Client: The target is the bacterial DNA-directed RNA polymerase subunit alpha, possibly one domain of it, and the binder is a nanobody. Both are numbered sequentially along the chains shown.
Target sequence: MDEEAIRIRKLLRMTVDELELSVRSHNCLMAANIKTIGDLVRRDEQEMLKFRNFGRKSLSELSKILEEKGIHFGMDVDSYLRKGDD
Starting nanobody, the first reference: QVQLQESGGGLVQPGGSLRLSCAASGRTFGIVDMSWFRQAPGKEREFVAVARRIGGRTFYADSVQGRFTVSRDDAKNTVYLQMNSLKPEDTAVYYCAIIIRYSSGLHRRYWGQGTQVTVSA

Predicted complex (target, then binder):
Amino acid sequence: MDEEAIRIRKLLRMTVDELELSVRSHNCLMAANIKTIGDLVRRDEQEMLKFRNFGRKSLSELSKILEEKGIHFGMDVDSYLRKGDD
Amino acid sequence: QVQLQESGGGLVQPGGSLRLSCAASGRTFGIVDMSWFRQAPGKEREFVAVARRIGGRTFYADSVQGRFTVSRDDAKNTVYLQMNSLKPEDTAVYYCAIIIRYSSGLHRRYWGQGTQVTVSA
């Protein structure tokens, strides 16, 4: 596993609190029981838009932050978090 | 190997327009995101825009929303940035970036070398 993959694995294990989201976006994620960044990005954008009070503004906020970190919605999180890689 | 080549930068007056292009070549299967970032002198590189493969969604930094349009031509592995109503604060080196998803399920981001955009009277 290369350095970028190790960096992403660590990022995916962090809580969504690390994203410093607006209060509205943070509350939407908590209500959806999305705790970690991995939980967040394993979902695609269409799934996210179905959550209560999660709209296109929240999607845009999150998509910017994720792209800055080199990640995005719809990732194969399990490939980063494999049991044997611990 | 993946290589990214930006073009279309230059000098333009305030209120003017420029269109940036970035072509990806080499091992380009699995491109997911095609995006633009910029870096002004003495500042950190910042997100400008992204075009997602799935759903055709685009997202923009607040500072360029409504003035810039990102688009992609997947047949040519090329991303574009149409920049309208340019302002002196848009002056920066503009970088193309892509994210490729490999069959392993892992992703890797690649960067271009940048193209200068200068907005000056």
Structures and binding effects alike are computational predictions here, not measurements. Take G105L first. Gly105 sits in the nanobody's CDR3 and only grazes the target's Asp76, Ser79 and Tyr80. Any binding penalty from G105L?

Consultant: Yes, a large predicted penalty, so the reference stays as it is. The variant no longer gives a trustworthy placement on the target, so there are no new contacts to read. Leucine is far bulkier than glycine, and crowding in this loop is a plausible cause, though only an inference.

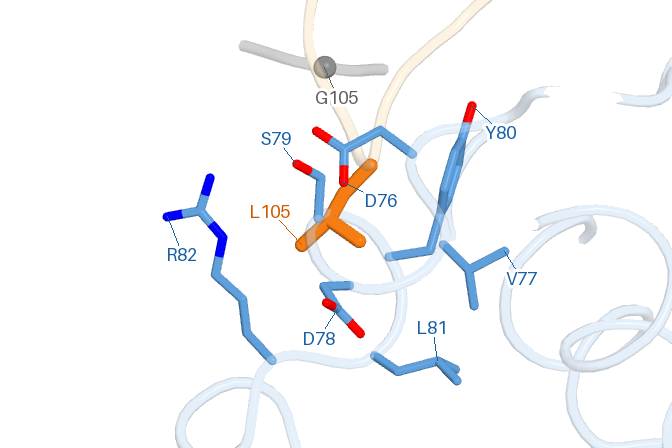
G105L in close-up, laid onto the earlier design's pose, with the old side chain gray, the new one orange and target residues including Asp76, Ser79 and Tyr80 blue. Here and below, any dashes link polar atoms that lie close in one sampled model; some don't hold up in repeat predictions, and the text doesn't count them.

Client: Next is H107S, also in CDR3. His107 hydrogen-bonds to the target's His72, lies against His72 and Met75, and makes a backbone hydrogen bond to Tyr80. Assess whether H107S damages binding to the target.

Consultant: It doesn't; predicted binding improves by a large margin, and this variant becomes the reference. Ser107 keeps the hydrogen bond to His72 and the backbone one to Tyr80, but gives up the ring's contacts with His72 and Met75. Nearby, the binder's Arg101 gains a hydrogen bond to the backbone of Gly74, while Arg52 leaves His72 and settles against Glu45. Perhaps a small polar side chain suits this spot better than a bulky ring.

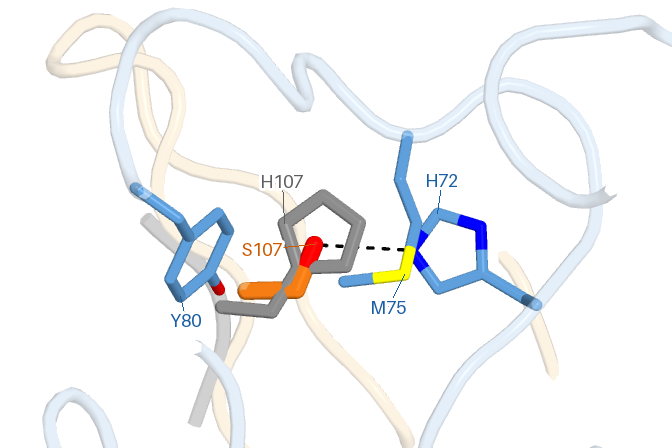
H107S in close-up, with the target's His72, Met75 and Tyr80.

Client: Now R57F, in CDR2. In the new reference, Arg57 forms a salt bridge with the target's Glu45, but its positive charge also lies close to that of the target's Arg56. Is R57F something I'd regret ordering, binding-wise?

Consultant: No, it is predicted to improve binding clearly, and it is carried forward. Phe57 gives up the salt bridge and instead contacts Glu45, Gln46, Leu49 and Leu59. An aromatic side chain is a natural partner for the two leucines, and the change also removes a like charge from beside Arg56. Either could contribute. Elsewhere, Ile99 loses its contact with Gly70, which evidently doesn't cancel the predicted gain.

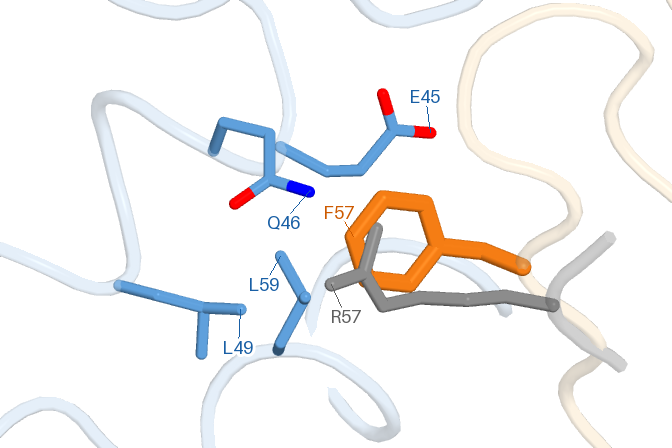
R57F in close-up, with the target's Glu45, Gln46, Leu49 and Leu59.

Client: Then a double variant, D33N with R52I. Asp33, in CDR1, places its negative charge near the target's Glu67. Arg52, in CDR2, has a salt bridge with Glu45 and a hydrogen bond to the backbone of Phe73. Any binding penalty from D33N and R52I?

Consultant: None; it's a predicted bonus, and a clear one, so the pair joins the reference. Asn33 now hydrogen-bonds to Glu67, and Ile52 rests against Glu45. The neighboring Ile54 also picks up contacts with Asp44 and Gln46, while Phe57 lets go of Gln46. Replacing a repelling charge with a neutral, polar side chain at position 33 probably helps, but the two mutations come together, so neither can claim the gain.

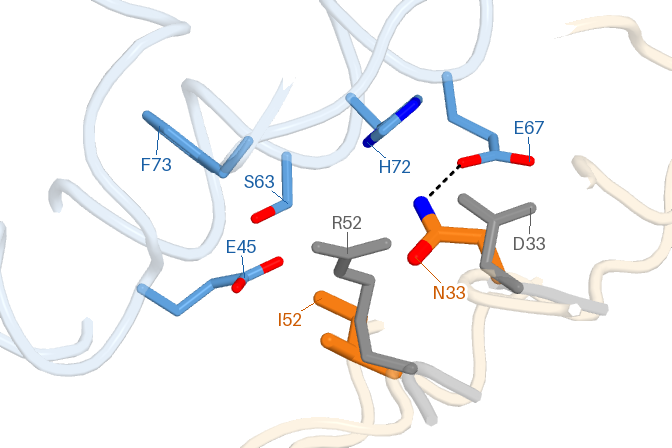
D33N and R52I in close-up, with target residues including Glu45, Glu67 and Phe73.

Client: Another pair, both in CDR3: I99K with R101K. Ile99 packs against the target's Gly70 and His72, and Arg101 hydrogen-bonds to the backbone of Gly74. Assess whether I99K and R101K damage binding to the target.

Consultant: They do; predicted binding is clearly worse, and the reference is unchanged. Yet Lys99 looks busy: it has a salt bridge with Glu67, hydrogen bonds to His72 and the backbone of Ile71, and contact with His72. Lys101 loses the Gly74 bond and merely brushes Asp76. Further off, Val50 loses Glu67, and Ile54 loses Asp44 and Gln46. Those losses may outweigh the new polar contacts, but this pair doesn't show which mutation matters more.

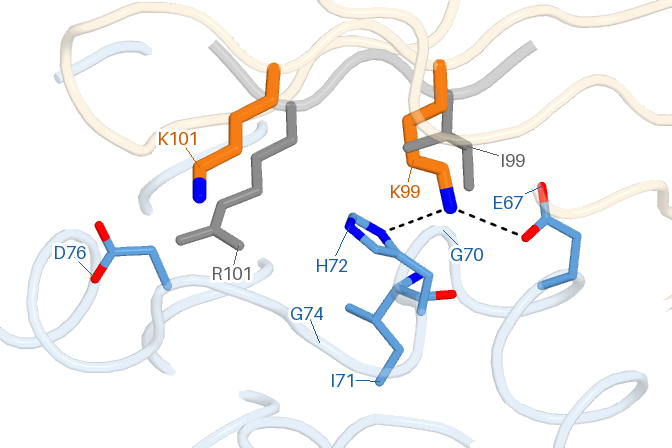
I99K and R101K in close-up, with target residues including Glu67, Ile71, His72 and Gly74.

Client: Back to CDR2, with I54S. Ile54 lies against the target's Asp44 and Gln46. Is I54S something I'd regret ordering, binding-wise?

Consultant: Not really; binding is predicted to stay about the same, and the reference stands. Ser54 makes only slight contact with Asp44 and Glu45, while Phe57 regains Gln46. Asp44 and Gln46 are both polar, so a greasy side chain probably earns little from touching them, and little is lost when it goes.

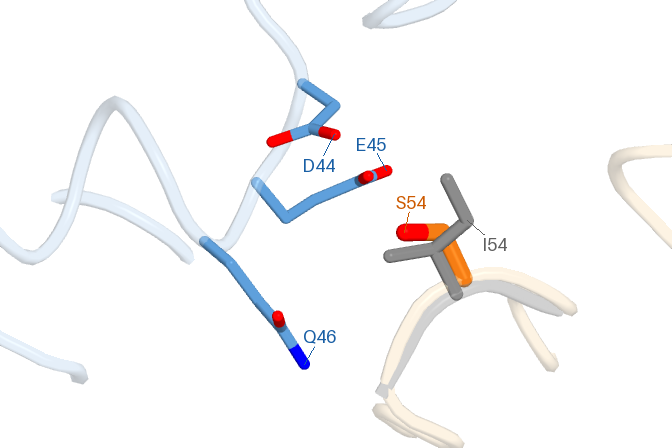
I54S in close-up, with the target's Asp44, Glu45 and Gln46.

Client: Now F57H with S107E. Phe57, in CDR2, packs against the target's Glu45, Leu49 and Leu59. Ser107, in CDR3, hydrogen-bonds to His72 and, through its backbone, to Tyr80. Any binding penalty from F57H and S107E?

Consultant: Yes, a large predicted penalty; the reference is kept. The model can't place this variant reliably, so neither His57 nor Glu107 has contacts worth interpreting. Histidine is more polar than phenylalanine, which could weaken the fit to the two leucines, and glutamate is larger than serine and charged. Either change might be to blame, and nothing here separates them.

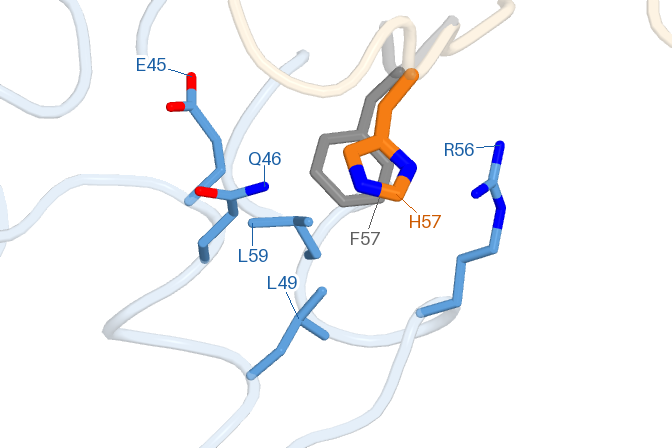
F57H in close-up, laid onto the earlier design's pose, with target residues including Glu45, Leu49 and Leu59.

Client: Next, I52S with I54A, both in CDR2. Ile52 contacts the target's Glu45, and Ile54 contacts Asp44 and Gln46. Assess whether I52S and I54A damage binding to the target.

Consultant: They don't; predicted binding is stable, and the reference stays put. Ser52 swaps its packing for a hydrogen bond to Glu45, Ala54 only skims Glu45, and Phe57 again reaches Gln46. A polar partner for Glu45 may make up for the lost hydrophobic surface. Position 54 once more tolerates a smaller side chain, in line with I54S.

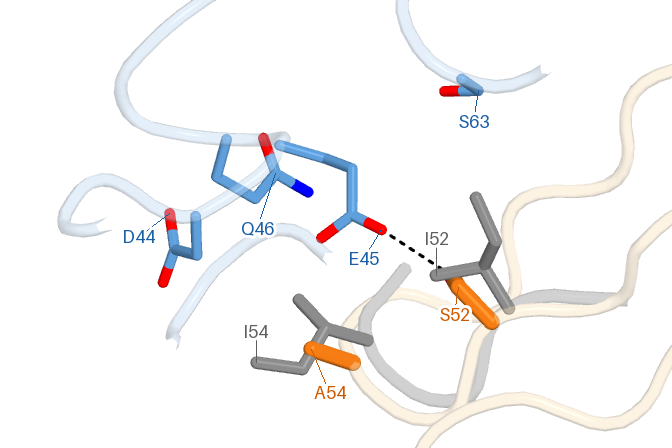
I52S and I54A in close-up, with the target's Asp44, Glu45, Gln46 and Ser63.

Client: On to S35R, in CDR1. Ser35 hydrogen-bonds to the target's Glu67 and packs against it. Is S35R something I'd regret ordering, binding-wise?

Consultant: Probably; binding is predicted to get much worse, so the reference holds. Arg35 forms salt bridges with both Glu45 and Glu67, and Arg109 gains one with Glu67 as well. But the whole pose shifts: Val32 loses His72, Asn33 loses its hydrogen bond to Glu67, and Phe37 loses Glu68. Arginine is much larger than serine, and making room for it may cost more than the added charge pairs return.

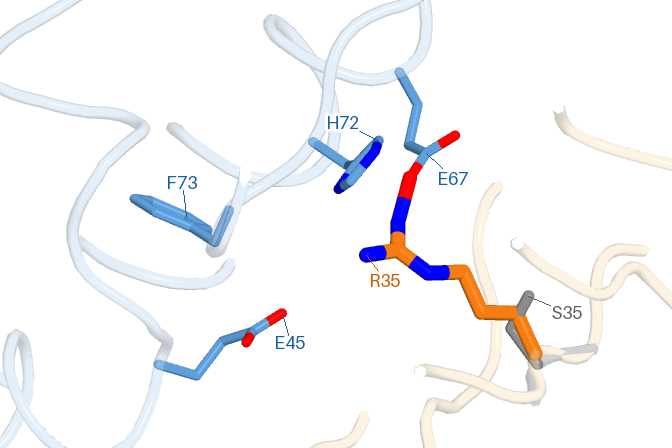
S35R in close-up, with the old binder laid onto the new pose and the target's Glu45, Glu67, His72 and Phe73.

Client: Another CDR2 pair, I52Q with F59Y. Ile52 rests on the target's Glu45, and Phe59 packs against Arg56, Leu59, Ser60 and Ser63. Any binding penalty from I52Q and F59Y?

Consultant: Yes, a clear predicted penalty, and the reference doesn't change. Gln52 still touches Glu45 and adds a hydrogen bond to Ser63. Tyr59 keeps the target's Leu59, Ser60 and Ser63 but drops Arg56. Nearby, Ile54 loses Gln46 and Phe57 loses Leu59. Less hydrophobic contact around that leucine may explain part of the drop, but the pair can't be split.

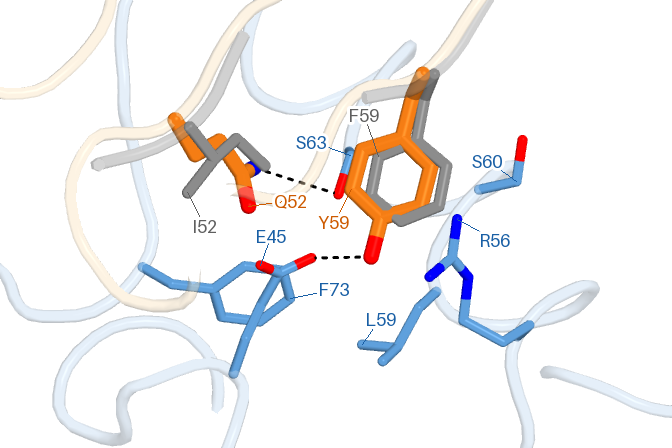
I52Q and F59Y in close-up, with target residues including Glu45, Arg56, Leu59 and Ser63.

Client: Then S35N with V50A. Ser35, in CDR1, both hydrogen-bonds to and packs against the target's Glu67, and Val50, in CDR2, packs against the same residue. Assess whether S35N and V50A damage binding to the target.

Consultant: They do; predicted binding suffers badly, and the reference remains. Asn35 retains the hydrogen bond to Glu67 but not the packing, and Ala50 scarcely reaches it. Val32 also loses His72, and Ile54 loses Asp44 and Gln46. Alanine is smaller than valine, so thinner contact around Glu67 is a reasonable suspicion, with the blame still shared between the two mutations.

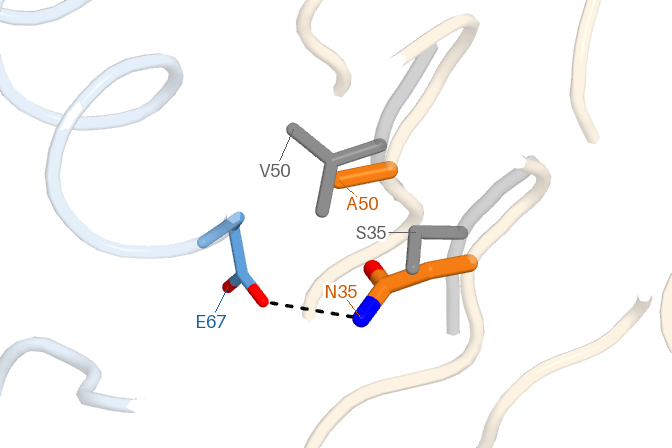
S35N and V50A in close-up, with the target's Glu67.

Client: Now G55N, in CDR2. Gly55 makes only marginal contact with the target's Gln46. Is G55N something I'd regret ordering, binding-wise?

Consultant: Not really; binding is predicted to be about unchanged, so the reference is retained. Asn55 both hydrogen-bonds to Gln46 and packs against it. On paper that is a gain, and the contacts don't explain why it brings no predicted benefit.

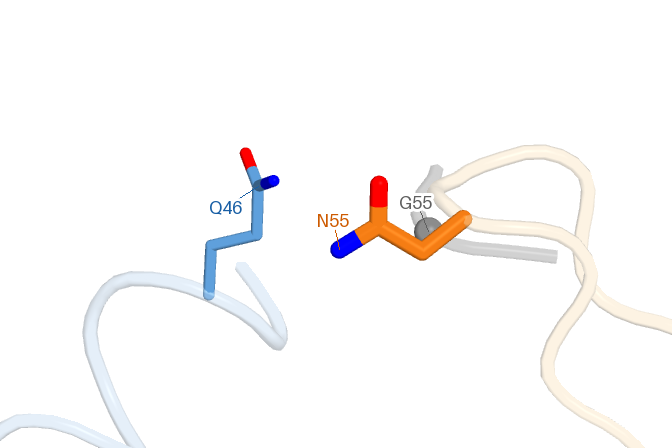
G55N in close-up, with the target's Gln46.

Client: Next, S35A with S107G. Ser35 has its hydrogen bond and packing with the target's Glu67. Ser107 has its hydrogen bond to His72 and its backbone bond to Tyr80. Any binding penalty from S35A and S107G?

Consultant: Yes, a large predicted penalty, and the reference survives. Ala35 just grazes Glu67, and Gly107 just grazes His72, so all of those hydrogen bonds disappear. Arg109 does gain a salt bridge with Glu67, but Phe37 loses Glu68, Ile54 loses Asp44 and Phe57 loses Leu59. Removing two polar side chains at once likely hurts, although the share owed to each is unknown.

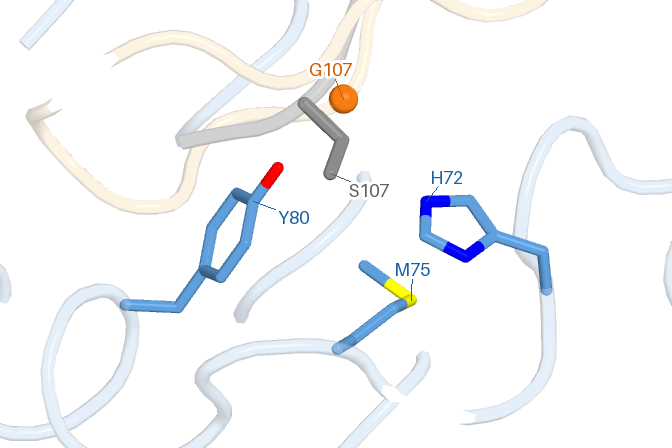
S107G in close-up, with the target's His72, Met75 and Tyr80.

Client: R101K comes up again, this time alone. Arg101, in CDR3, hydrogen-bonds to the backbone of the target's Gly74. Assess whether R101K damages binding to the target.

Consultant: It doesn't; predicted binding is stable, and the reference is left alone. Lys101 keeps the hydrogen bond to the Gly74 backbone and adds contact with His72. Both side chains are long and positively charged, which probably makes them interchangeable here. It also suggests that the loss seen with I99K plus R101K came mainly from I99K, or from the two acting together.

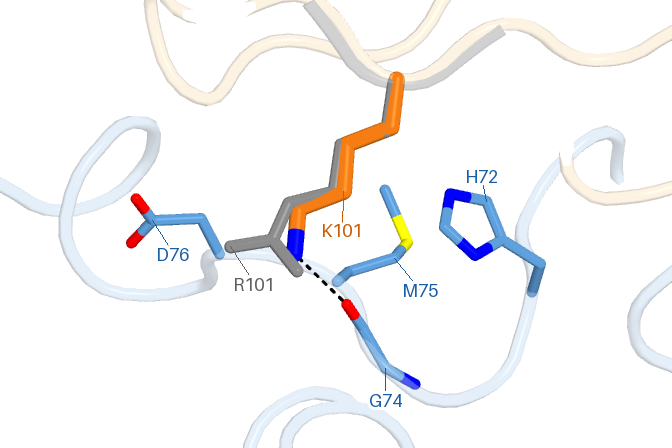
R101K in close-up, with the target's His72, Gly74, Met75 and Asp76.

Client: Now S107L. Ser107 again starts with its hydrogen bond to the target's His72 and its backbone bond to Tyr80. Is S107L something I'd regret ordering, binding-wise?

Consultant: Probably; binding is predicted to get clearly worse, and the reference stays. Leu107 packs against His72 and Met75 and keeps the backbone bond to Tyr80, but the hydrogen bond to His72 is gone. Ile99 also loses His72, and Ile54 loses Asp44 and Gln46, while Phe57 gains Gln46. A nonpolar side chain can't replace serine's polar contact, which may be what counts here.

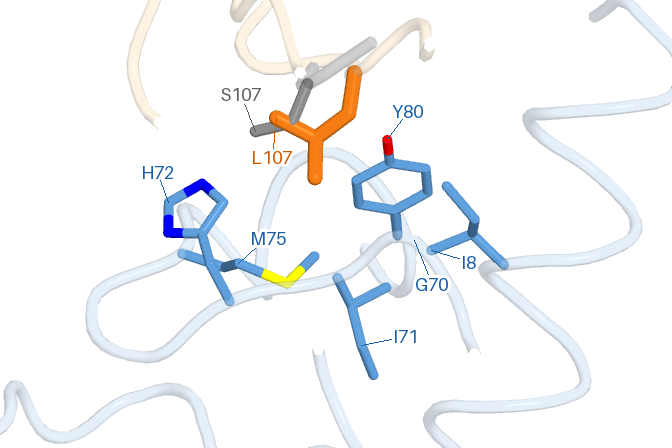
S107L in close-up, with target residues including His72, Met75 and Tyr80.

Client: I52H, in CDR2, is next. Ile52 lies against the target's Glu45. Any binding penalty from I52H?

Consultant: None predicted, and no bonus either, so the reference carries on. His52 hydrogen-bonds to Glu45 and Ser63 and packs against Glu45 and Phe73. That is a richer set of contacts than isoleucine's, yet the prediction barely moves. Position 52 seems tolerant of both polar and hydrophobic side chains.

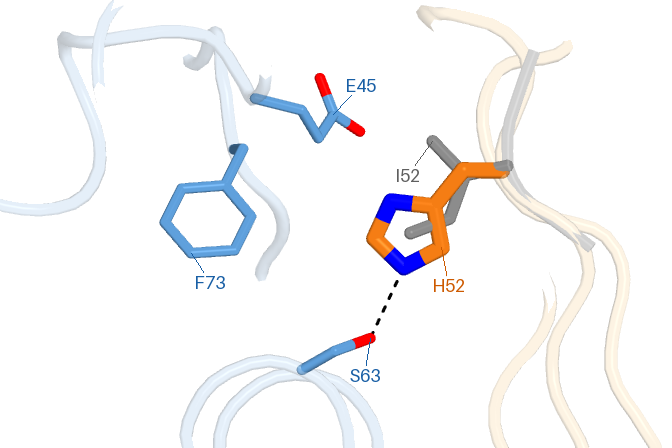
I52H in close-up, with the target's Glu45, Ser63 and Phe73.

Client: Then I99Y, in CDR3. Ile99 packs against the target's Gly70 and His72. Assess whether I99Y damages binding to the target.

Consultant: It does; predicted binding is clearly weaker, and the reference isn't replaced. Tyr99 touches more of the target, namely Glu67, Gly70, Ile71 and His72, and hydrogen-bonds to the backbone of Ile71. Meanwhile Ser35 loses its packing on Glu67, and Phe57 loses Leu59. Tyrosine is bulkier than isoleucine, so its added contacts may come at the expense of others.

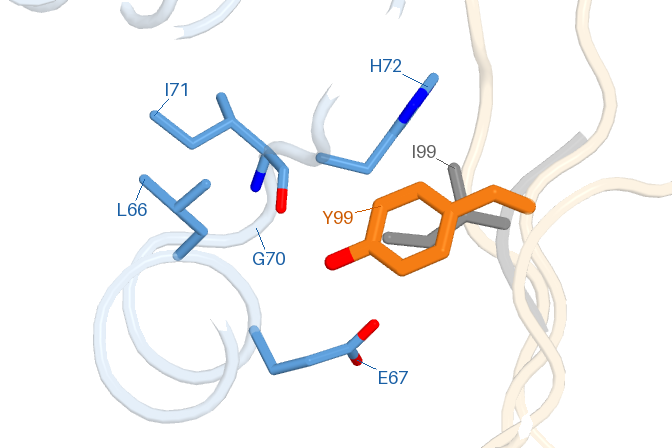
I99Y in close-up, with target residues including Glu67, Gly70, Ile71 and His72.

Client: G105L returns, now on the current reference. Gly105 still only skims the target's Asp76, Ser79 and Tyr80. Is G105L something I'd regret ordering, binding-wise?

Consultant: Probably; binding is predicted to get clearly worse, and the reference stands. This time the variant can be placed, but Leu105 makes only faint contact with Asp76 and Ser79, and the neighboring Ser104 loses its backbone hydrogen bond to Ser79. The extra bulk seems to find no useful partner.

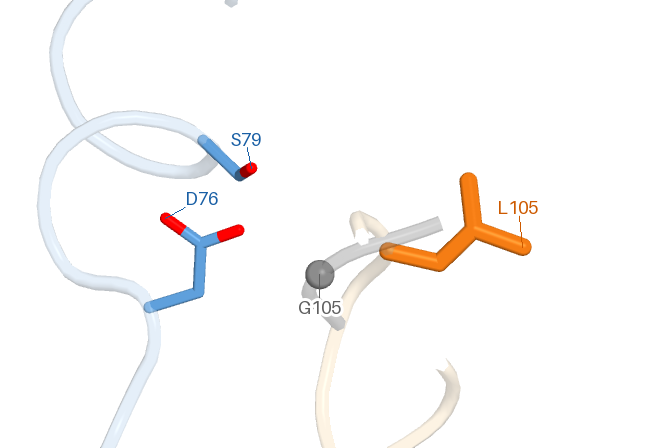
G105L in close-up on the later reference, with the target's Asp76 and Ser79.

Client: So which design comes out best overall?

Consultant: The reference carrying H107S, R57F, D33N and R52I, with predicted binding far better than the starting design's.
Best design: QVQLQESGGGLVQPGGSLRLSCAASGRTFGIVNMSWFRQAPGKEREFVAVAIRIGGFTFYADSVQGRFTVSRDDAKNTVYLQMNSLKPEDTAVYYCAIIIRYSSGLSRRYWGQGTQVTVSA

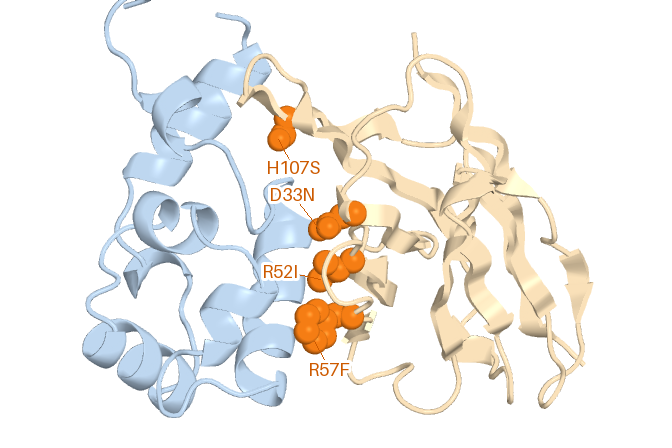
The whole complex, with the target in pale blue, the binder in pale orange and the side chains that differ from the start as orange spheres.

Client: What does this target want from a binder?

Consultant: The predictions favor a neutral, mostly hydrophobic surface with a few well-placed polar groups. Around the target's Leu49 and Leu59, they favor an aromatic side chain at position 57: phenylalanine beats arginine there. Phe59 packs nearby and is best kept, though its only replacement, tyrosine, was paired with another mutation.

Around Glu67, small and polar looks best. Ser35 is the residue to protect: every variant that changes it is predicted to be far worse, though only arginine is tested alone. Asn33 avoids the negative charge that aspartate puts beside Glu67, but its benefit is never separated from R52I. Val50, Phe37 and Phe47 also pack here; V50A appears only alongside S35N, and the two phenylalanines are untested.

Near His72, the predictions favor isoleucine at 99 over tyrosine, and probably over lysine. They favor serine at 107 over histidine or leucine, with glycine and glutamate doubtful because each was tested in a pair. Position 101 accepts arginine or lysine. Gly105 should stay small, since leucine fails in both backgrounds. Leu106, against Ser79 and Tyr80, and Arg109, bonded to the Glu67 backbone, are untested and sensible to keep.

Positions 52, 54 and 55 offer freedom: several changes there leave predicted binding about the same. The main things to avoid are bulk at 35, 105 or 107, negative charge facing Glu67, and trading a good fit for extra contacts. Several variants gain salt bridges or hydrogen bonds and are still predicted to bind less well.